# Mutating an antibody against a limonene-1,2-epoxide hydrolase domain

The target is a limonene-1,2-epoxide hydrolase domain-containing protein from Alphaproteobacteria: MMTNRDQALAFIELWSRRDLDAILAAMTDDCFYHNIPWPPLVGRDAIREGLAMFVGDAEAIDWRVLHAAETPDGAVLTERLDRFLIKGQWIEMPVMGTFELRDGLIARWRDYFDAAQFQQAMAALA

The starting binder is an antibody Fv: VH: QITLKESGPTLVKPTQTLTLTCTVSGFSVSTALMNWIRQPPGKALEWLGVIDVNELKFYNAAFMSRLTITKDNSKNQVVLTMNNMDPVDTATYYCARYAVTSGGAYLAYWGQGTLVTVSS VL: DIQMTQSPSSLSASVGDRVTITCKASQDISKRLAWYQQKPGKAPKLLIYDADKLQTGVPDRFSGSGYGTDFTFTISSLQPEDIATYFCQQYYNSNRTFGQGTKLEIK

A model of the two together, with the target as the first chain:
Amino acid sequence: MMTNRDQALAFIELWSRRDLDAILAAMTDDCFYHNIPWPPLVGRDAIREGLAMFVGDAEAIDWRVLHAAETPDGAVLTERLDRFLIKGQWIEMPVMGTFELRDGLIARWRDYFDAAQFQQAMAALA
Amino acid sequence: QITLKESGPTLVKPTQTLTLTCTVSGFSVSTALMNWIRQPPGKALEWLGVIDVNELKFYNAAFMSRLTITKDNSKNQVVLTMNNMDPVDTATYYCARYAVTSGGAYLAYWGQGTLVTVSS
Amino acid sequence: DIQMTQSPSSLSASVGDRVTITCKASQDISKRLAWYQQKPGKAPKLLIYDADKLQTGVPDRFSGSGYGTDFTFTISSLQPEDIATYFCQQYYNSNRTFGQGTKLEIK
């Protein structure tokens, strides 16, 4: 039986395949996805639109989990280095993320990161 | 029914700033990826840029120093601003919306376009 | 930038003919390619996405195939209303690029 931590790690690894349908299928239909600097996205349709540029347009995705822990109530906490290959250049973002699961699917997901660092990396692309 | 309509000036003088507005119906710009594309007369289409649901902007590198794309969610509009216009910028300008599949984001819905002429 | 090269640049064919247009990408773009039809003075119309998937409402005489760098667009039996310019577009990366177009005329 997979732990919530193992399920969240499998979900993170799924992103290397750049398959948006597979990513959404691993979420509940009412999933709450919040990149904290930006407004939250609720439900698969909103999440699909919000992920289009990161999943569809990246040439490669390599999200590296540095640490992962599961709380006694089943939440999963991760420290990651999220890497995206865009216009031939790797953009690397330190991220702290939280995952809550329901019936083996991601039900709530929050990512904490420095939005100014992200904007600077995007602006530097040639 | 999804519709997109470009509006703005049809004649601009060299060095002036072009502002075009795309007004949409049948969907909300707040939940869509909105693009601007242009086509010089008799030439290939050129993608200018996109603004996503989080208002992140991705521009064609050839234009990014002169180009700004913004949304007005309350008016259901997307705006293109392009500085320092030159006669070579004469083109039909289109707004368009992406559709998104596992294969990526592609230009599924287009406005009718508006011709902008840059001359003295 | 990913360059998209179409062949031929123009083509004349008779009603009922099978028409084939090719598009070559300067690098592997997987299946991330769309085909558009543009009639004079009109906006482009999406026909094919993901290399081989037919857009809703498009007649099935239109088809596409290919993967990687070499892609083909086919009209199985040319109709009078198919007079247009056809072009491909890659969406493998953020800087979308288009083929230069193929002008199709009827003899």

The site centres on a largely helical stretch of the target, R48 to E59. The heavy chain covers target A52, M53 and F54, along with W38, F118 and M122, while the light chain meets the acidic target residues D57 and E59. Numbering is sequential along each chain, and residues without a heavy-chain or light-chain label are the target's. All structures and outcomes here are computed, not measured in a laboratory.

Each variant is made from, and compared with, the best design so far, called the incumbent.

## 1. Heavy-chain A32D

Heavy-chain A32, in CDR-H1, grazes E49. Is the aspartate variant predicted to be the better binder?

No, it is predicted to be worse, and no reliable pose emerges. A carboxylate here probably repels E49.

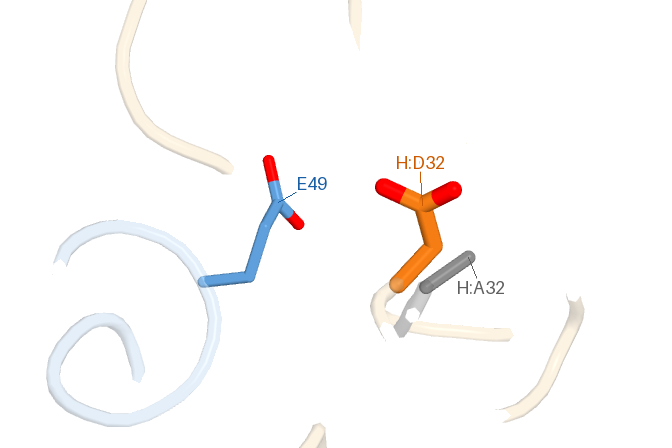
Heavy-chain A32D beside target E49, overlaid on the earlier pose, with the old side chain gray, the new one orange and target residues blue. These views use one predicted model apiece and draw its polar contacts as dashes; only those that persist from model to model count as bonds in the text.

## 2. Light-chain Y91K

Light-chain Y91, in CDR-L3, lightly brushes G56 and D57. Does lysine compromise binding?

Yes, predicted binding suffers, and the antibody's placement becomes uncertain. Despite the nearby acid, lysine may be a poor substitute for a ring that supports the loops.

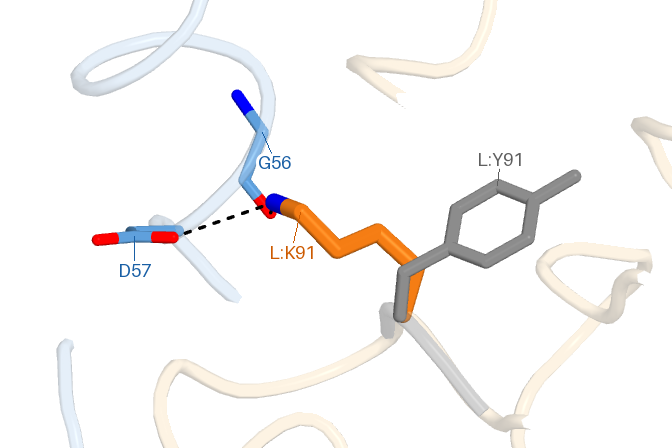
Light-chain Y91K with target G56 and D57.

## 3. Light-chain N93R

Light-chain N93, also in CDR-L3, has marginal contact with D57 and E59. In which direction does arginine push binding?

Downward, in the prediction, with no dependable pose. Opposite charge alone is apparently insufficient, perhaps because the long side chain does not fit.

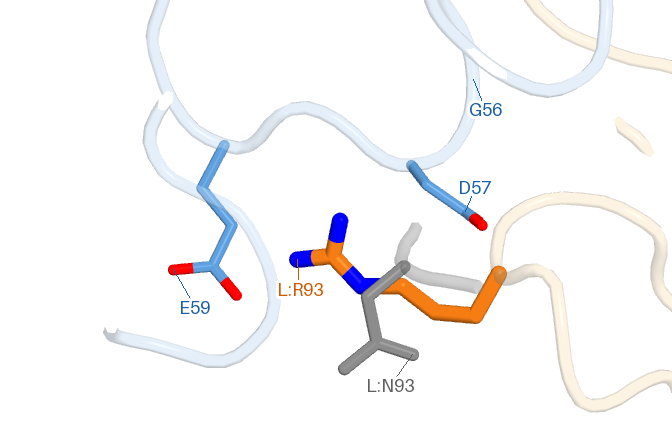
Light-chain N93R with target G56, D57 and E59.

## 4. Heavy-chain F58L

Heavy-chain F58, in CDR-H2, rests against M53 and M122. Is leucine favourable or unfavourable for binding?

Strongly favourable, as modelled, and this variant becomes the incumbent. Leucine keeps both methionines and adds D57 and I86. Elsewhere, heavy-chain R97 gains a salt bridge with E49 and light-chain Y92 a backbone hydrogen bond to R18, while light-chain R32 loses its bond to the G56 backbone. The smaller hydrophobic side chain may let the whole interface settle differently.

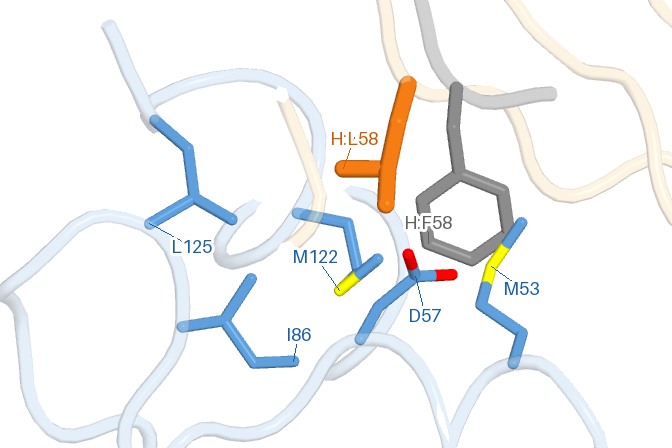
Heavy-chain F58L with target M53, D57, I86 and M122.

## 5. Light-chain N95D

Light-chain N95, in CDR-L3, makes no consistent contact with the target. Does the aspartate variant outperform the incumbent?

Yes, it is predicted to bind better, and the mutation is kept. Aspartate also lacks a steady partner, so direct contacts do not explain the gain.

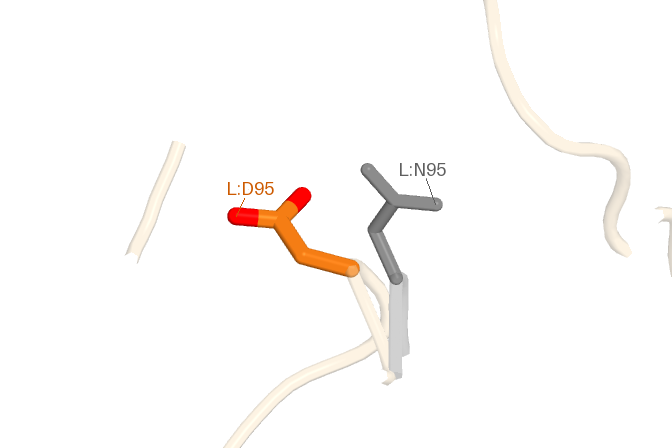
Light-chain N95D, with no target residue near enough to draw.

## 6. Heavy-chain N54I

Heavy-chain N54, in CDR-H2, lies against W38. Is the isoleucine variant predicted to be the better binder?

No, it is predicted to be worse. Isoleucine still meets W38, but heavy-chain L56 no longer does. Branching close to the backbone may disturb the loop's packing.

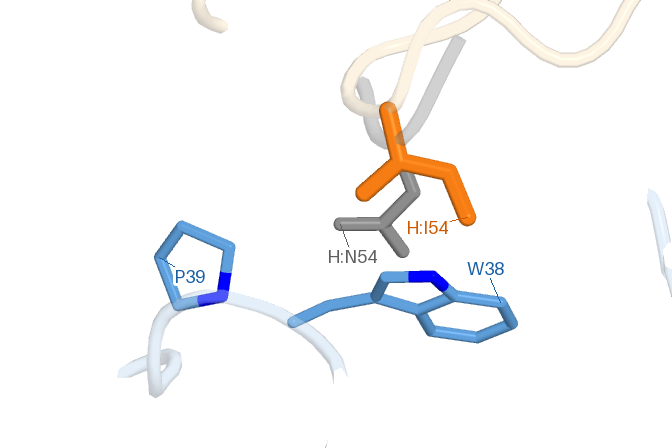
Heavy-chain N54I with target W38 and P39.

## 7. Heavy-chain T101N

Heavy-chain T101, in CDR-H3, only skims L20 and R48. Does asparagine compromise binding?

Yes, predicted binding falls sharply. The asparagine makes backbone hydrogen bonds to R48 and E49, heavy-chain L56 reaches Q119, and light-chain D95 pairs with K87. However, heavy-chain V100 loses its backbone bond to R48 and its packing against R48 and A52. That lost grip on the helix seems to outweigh the additions.

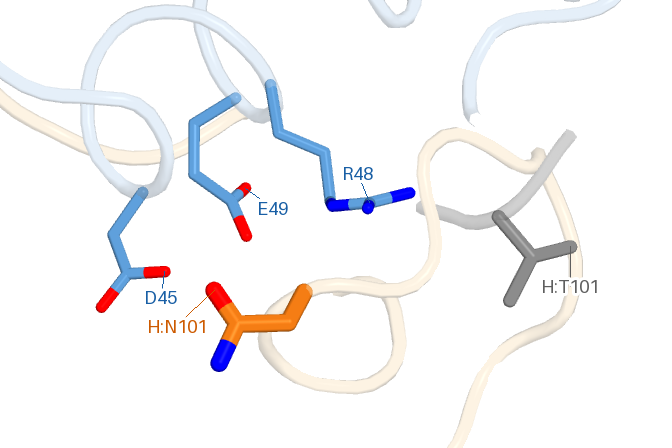
Heavy-chain T101N with target D45, R48 and E49, the old binder overlaid on the new pose.

## 8. Heavy-chain D52S

Heavy-chain D52, in CDR-H2, touches M53. In which direction does serine push binding?

Downward, as computed. Serine also touches M53, so the contacts leave the loss unexplained.

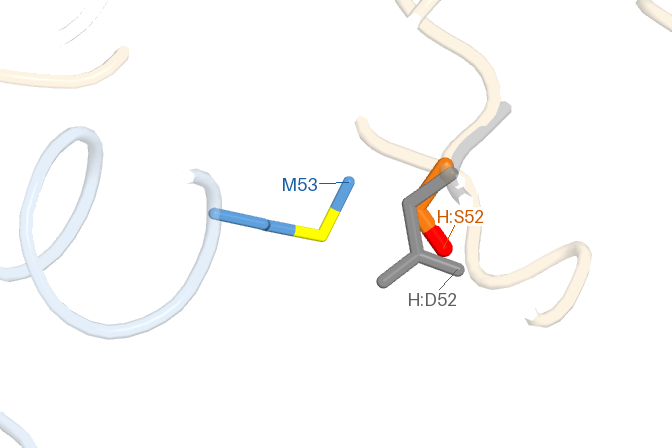
Heavy-chain D52S with target M53.

## 9. Heavy-chain L58N

In the incumbent, heavy-chain L58 sits among M53, D57 and M122. Is asparagine favourable or unfavourable for binding?

Strongly unfavourable in the prediction, which yields no trustworthy pose. Asparagine is close to leucine in size but polar. Taken with phenylalanine's result, this suggests that the methionines prefer a hydrophobic partner of moderate size.

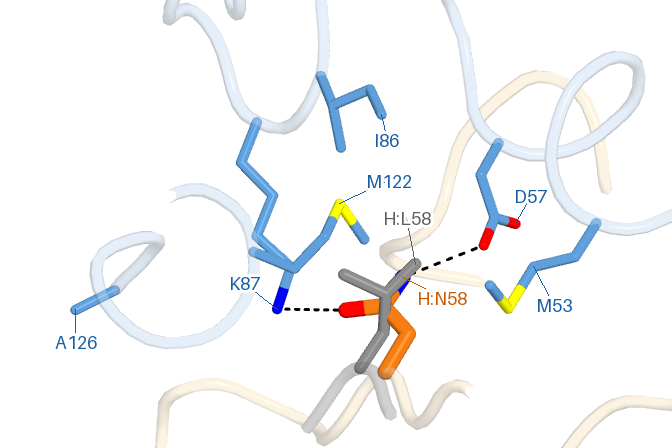
Heavy-chain L58N with target M53, D57, I86, K87 and M122.

## 10. Heavy-chain G104N

Heavy-chain G104, in CDR-H3, has no lasting contact with the target. Does the asparagine variant outperform the incumbent?

No, it is predicted to underperform. Asparagine finds no partner either, and heavy-chain V100 loses its backbone hydrogen bond to R48. Glycine may permit a loop shape that suits this helix.

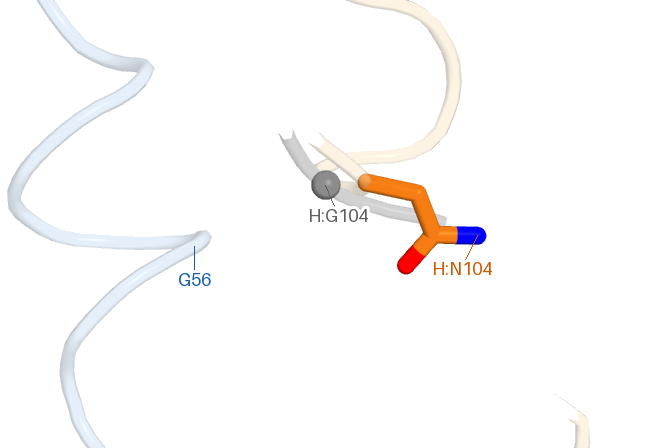
Heavy-chain G104N with target G56.

## 11. Light-chain S94A

Light-chain S94, in CDR-L3, contacts D57 and K87. Is the alanine variant predicted to be the better binder?

Yes, it is predicted to be better and becomes the incumbent. Alanine retains both contacts, and neighbouring light-chain D95 gains a salt bridge with K87. Removing the hydroxyl may help those charges approach each other.

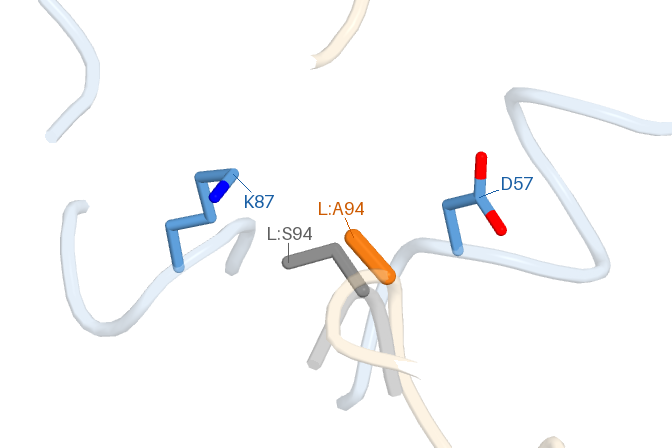
Light-chain S94A with target D57 and K87.

## 12. Heavy-chain N54Y

Heavy-chain N54 still leans on W38. Does tyrosine compromise binding?

It does not: predicted binding strengthens, and the mutation is carried forward. Tyrosine keeps W38, extends to L41, G50 and F54, and hydrogen-bonds to N35. Since isoleucine fared worse than asparagine, the benefit probably comes from the ring's reach and polar tip rather than hydrophobicity alone.

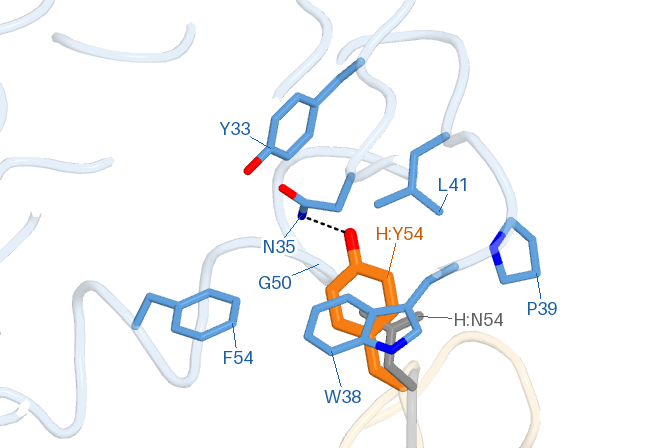
Heavy-chain N54Y with target N35, W38, L41, G50 and F54.

## 13. Light-chain R32Q

Light-chain R32, in CDR-L1, hydrogen-bonds to the backbone of R18 while lying near its positive charge. In which direction does glutamine push binding?

Neither way: predicted binding stays about level, and the incumbent remains. Glutamine only grazes R18, and light-chain Y92 loses its contact with E59. Relief from repulsion may offset the lost interactions.

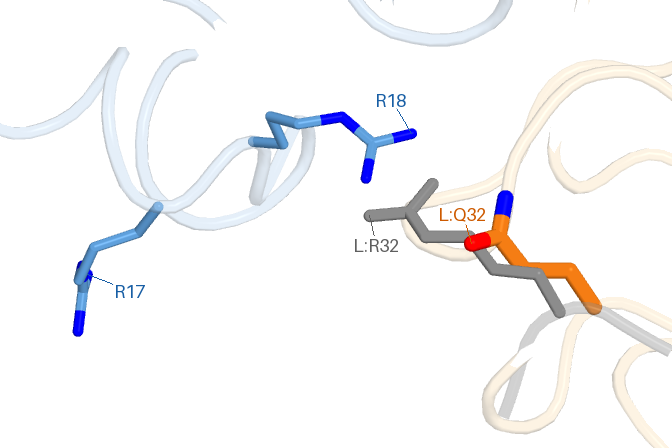
Light-chain R32Q with target R17 and R18.

## 14. Light-chain R96H

Light-chain R96, in CDR-L3, forms a salt bridge with D57. Is histidine favourable or unfavourable for binding?

Strongly unfavourable, as modelled, and the antibody cannot be placed with confidence. Histidine is shorter and mostly uncharged, so it probably cannot sustain the bridge.

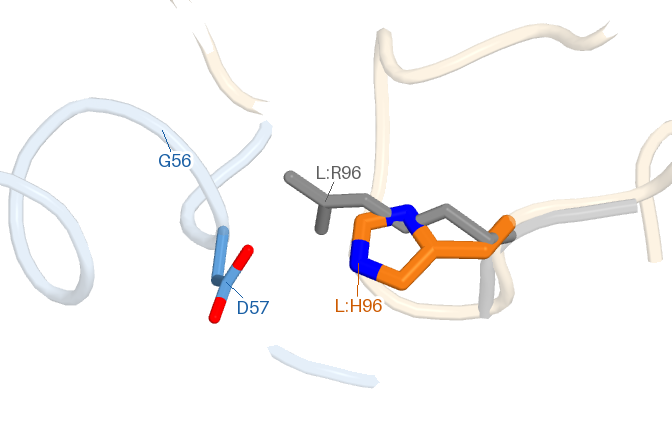
Light-chain R96H with target G56 and D57, overlaid on the earlier pose.

## 15. Heavy-chain S102G

Heavy-chain S102, in CDR-H3, rests on D21. Does the glycine variant outperform the incumbent?

No, predicted performance is on par, so serine stays. Glycine makes a backbone hydrogen bond to D21, which may compensate for the missing side chain.

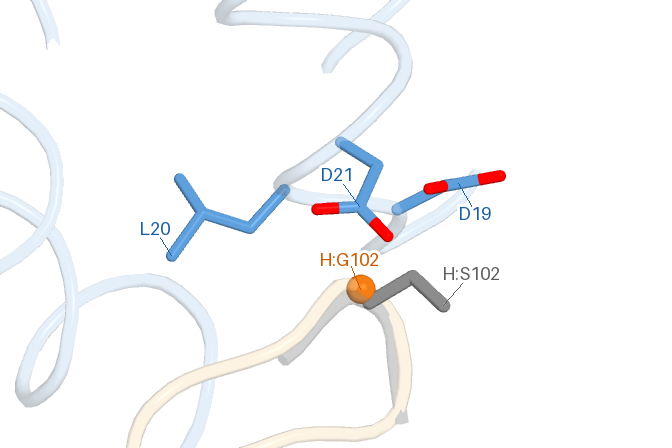
Heavy-chain S102G with target D19, L20 and D21.

## 16. Heavy-chain Y54P

Heavy-chain Y54 hydrogen-bonds to N35 and nestles against W38, L41, G50 and F54. Is the proline variant predicted to be the better binder?

No, it is predicted to be far worse, with no reliable pose. Proline lacks tyrosine's reach and hydroxyl, and it may also distort CDR-H2.

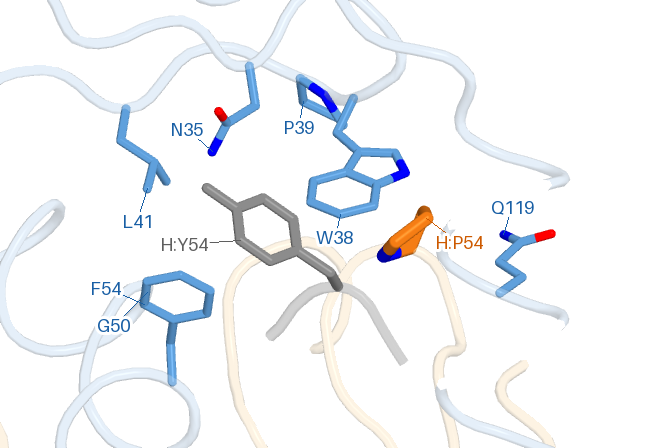
Heavy-chain Y54P with target N35, W38, L41, G50 and F54.

## What this target wants from a binder

The best design carries heavy-chain N54Y/F58L and light-chain S94A/N95D: VH: QITLKESGPTLVKPTQTLTLTCTVSGFSVSTALMNWIRQPPGKALEWLGVIDVYELKLYNAAFMSRLTITKDNSKNQVVLTMNNMDPVDTATYYCARYAVTSGGAYLAYWGQGTLVTVSS VL: DIQMTQSPSSLSASVGDRVTITCKASQDISKRLAWYQQKPGKAPKLLIYDADKLQTGVPDRFSGSGYGTDFTFTISSLQPEDIATYFCQQYYNADRTFGQGTKLEIK

Its interface is modelled with confidence, and it is predicted to bind far better than the starting antibody.

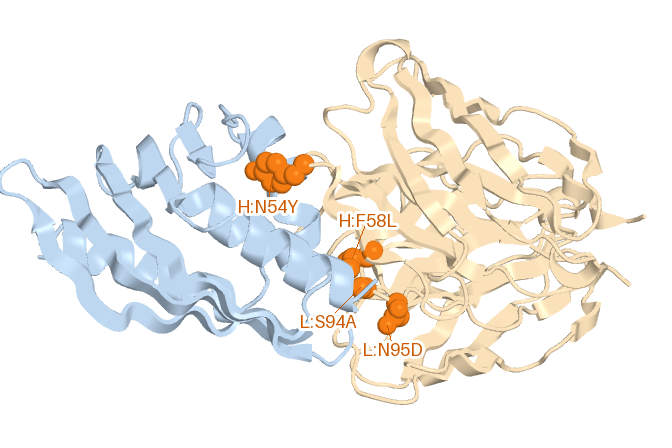
The final complex, with the target pale blue, the binder pale orange and side chains that differ from the start as orange spheres.

Over the target's hydrophobic patch, the predictions favour a closely fitted CDR-H2. Heavy-chain position 58 does best with a medium-sized aliphatic side chain, leucine, against M53 and M122. Heavy-chain position 54 does best with tyrosine, which covers W38 and its neighbours and reaches N35. Heavy-chain L33, V53 and L56 supply further packing, though none is varied here.

At the charged edge, the predictions favour light-chain R96 opposite D57 and light-chain D95 opposite K87, with the small light-chain A94 alongside. In CDR-H3 they favour keeping heavy-chain T101 and G104, which seem to hold heavy-chain V100 against the helix at R48 and A52. Light-chain R32Q and heavy-chain S102G are tolerated without a clear gain.

The largest predicted losses come from asparagine at heavy-chain 58 or 101, proline at heavy-chain 54 and histidine at light-chain 96. The predictions also argue against an acid at heavy-chain 32 beside E49, serine at heavy-chain 52, isoleucine at heavy-chain 54, and long basic side chains at light-chain 91 or 93, even with target acids close by.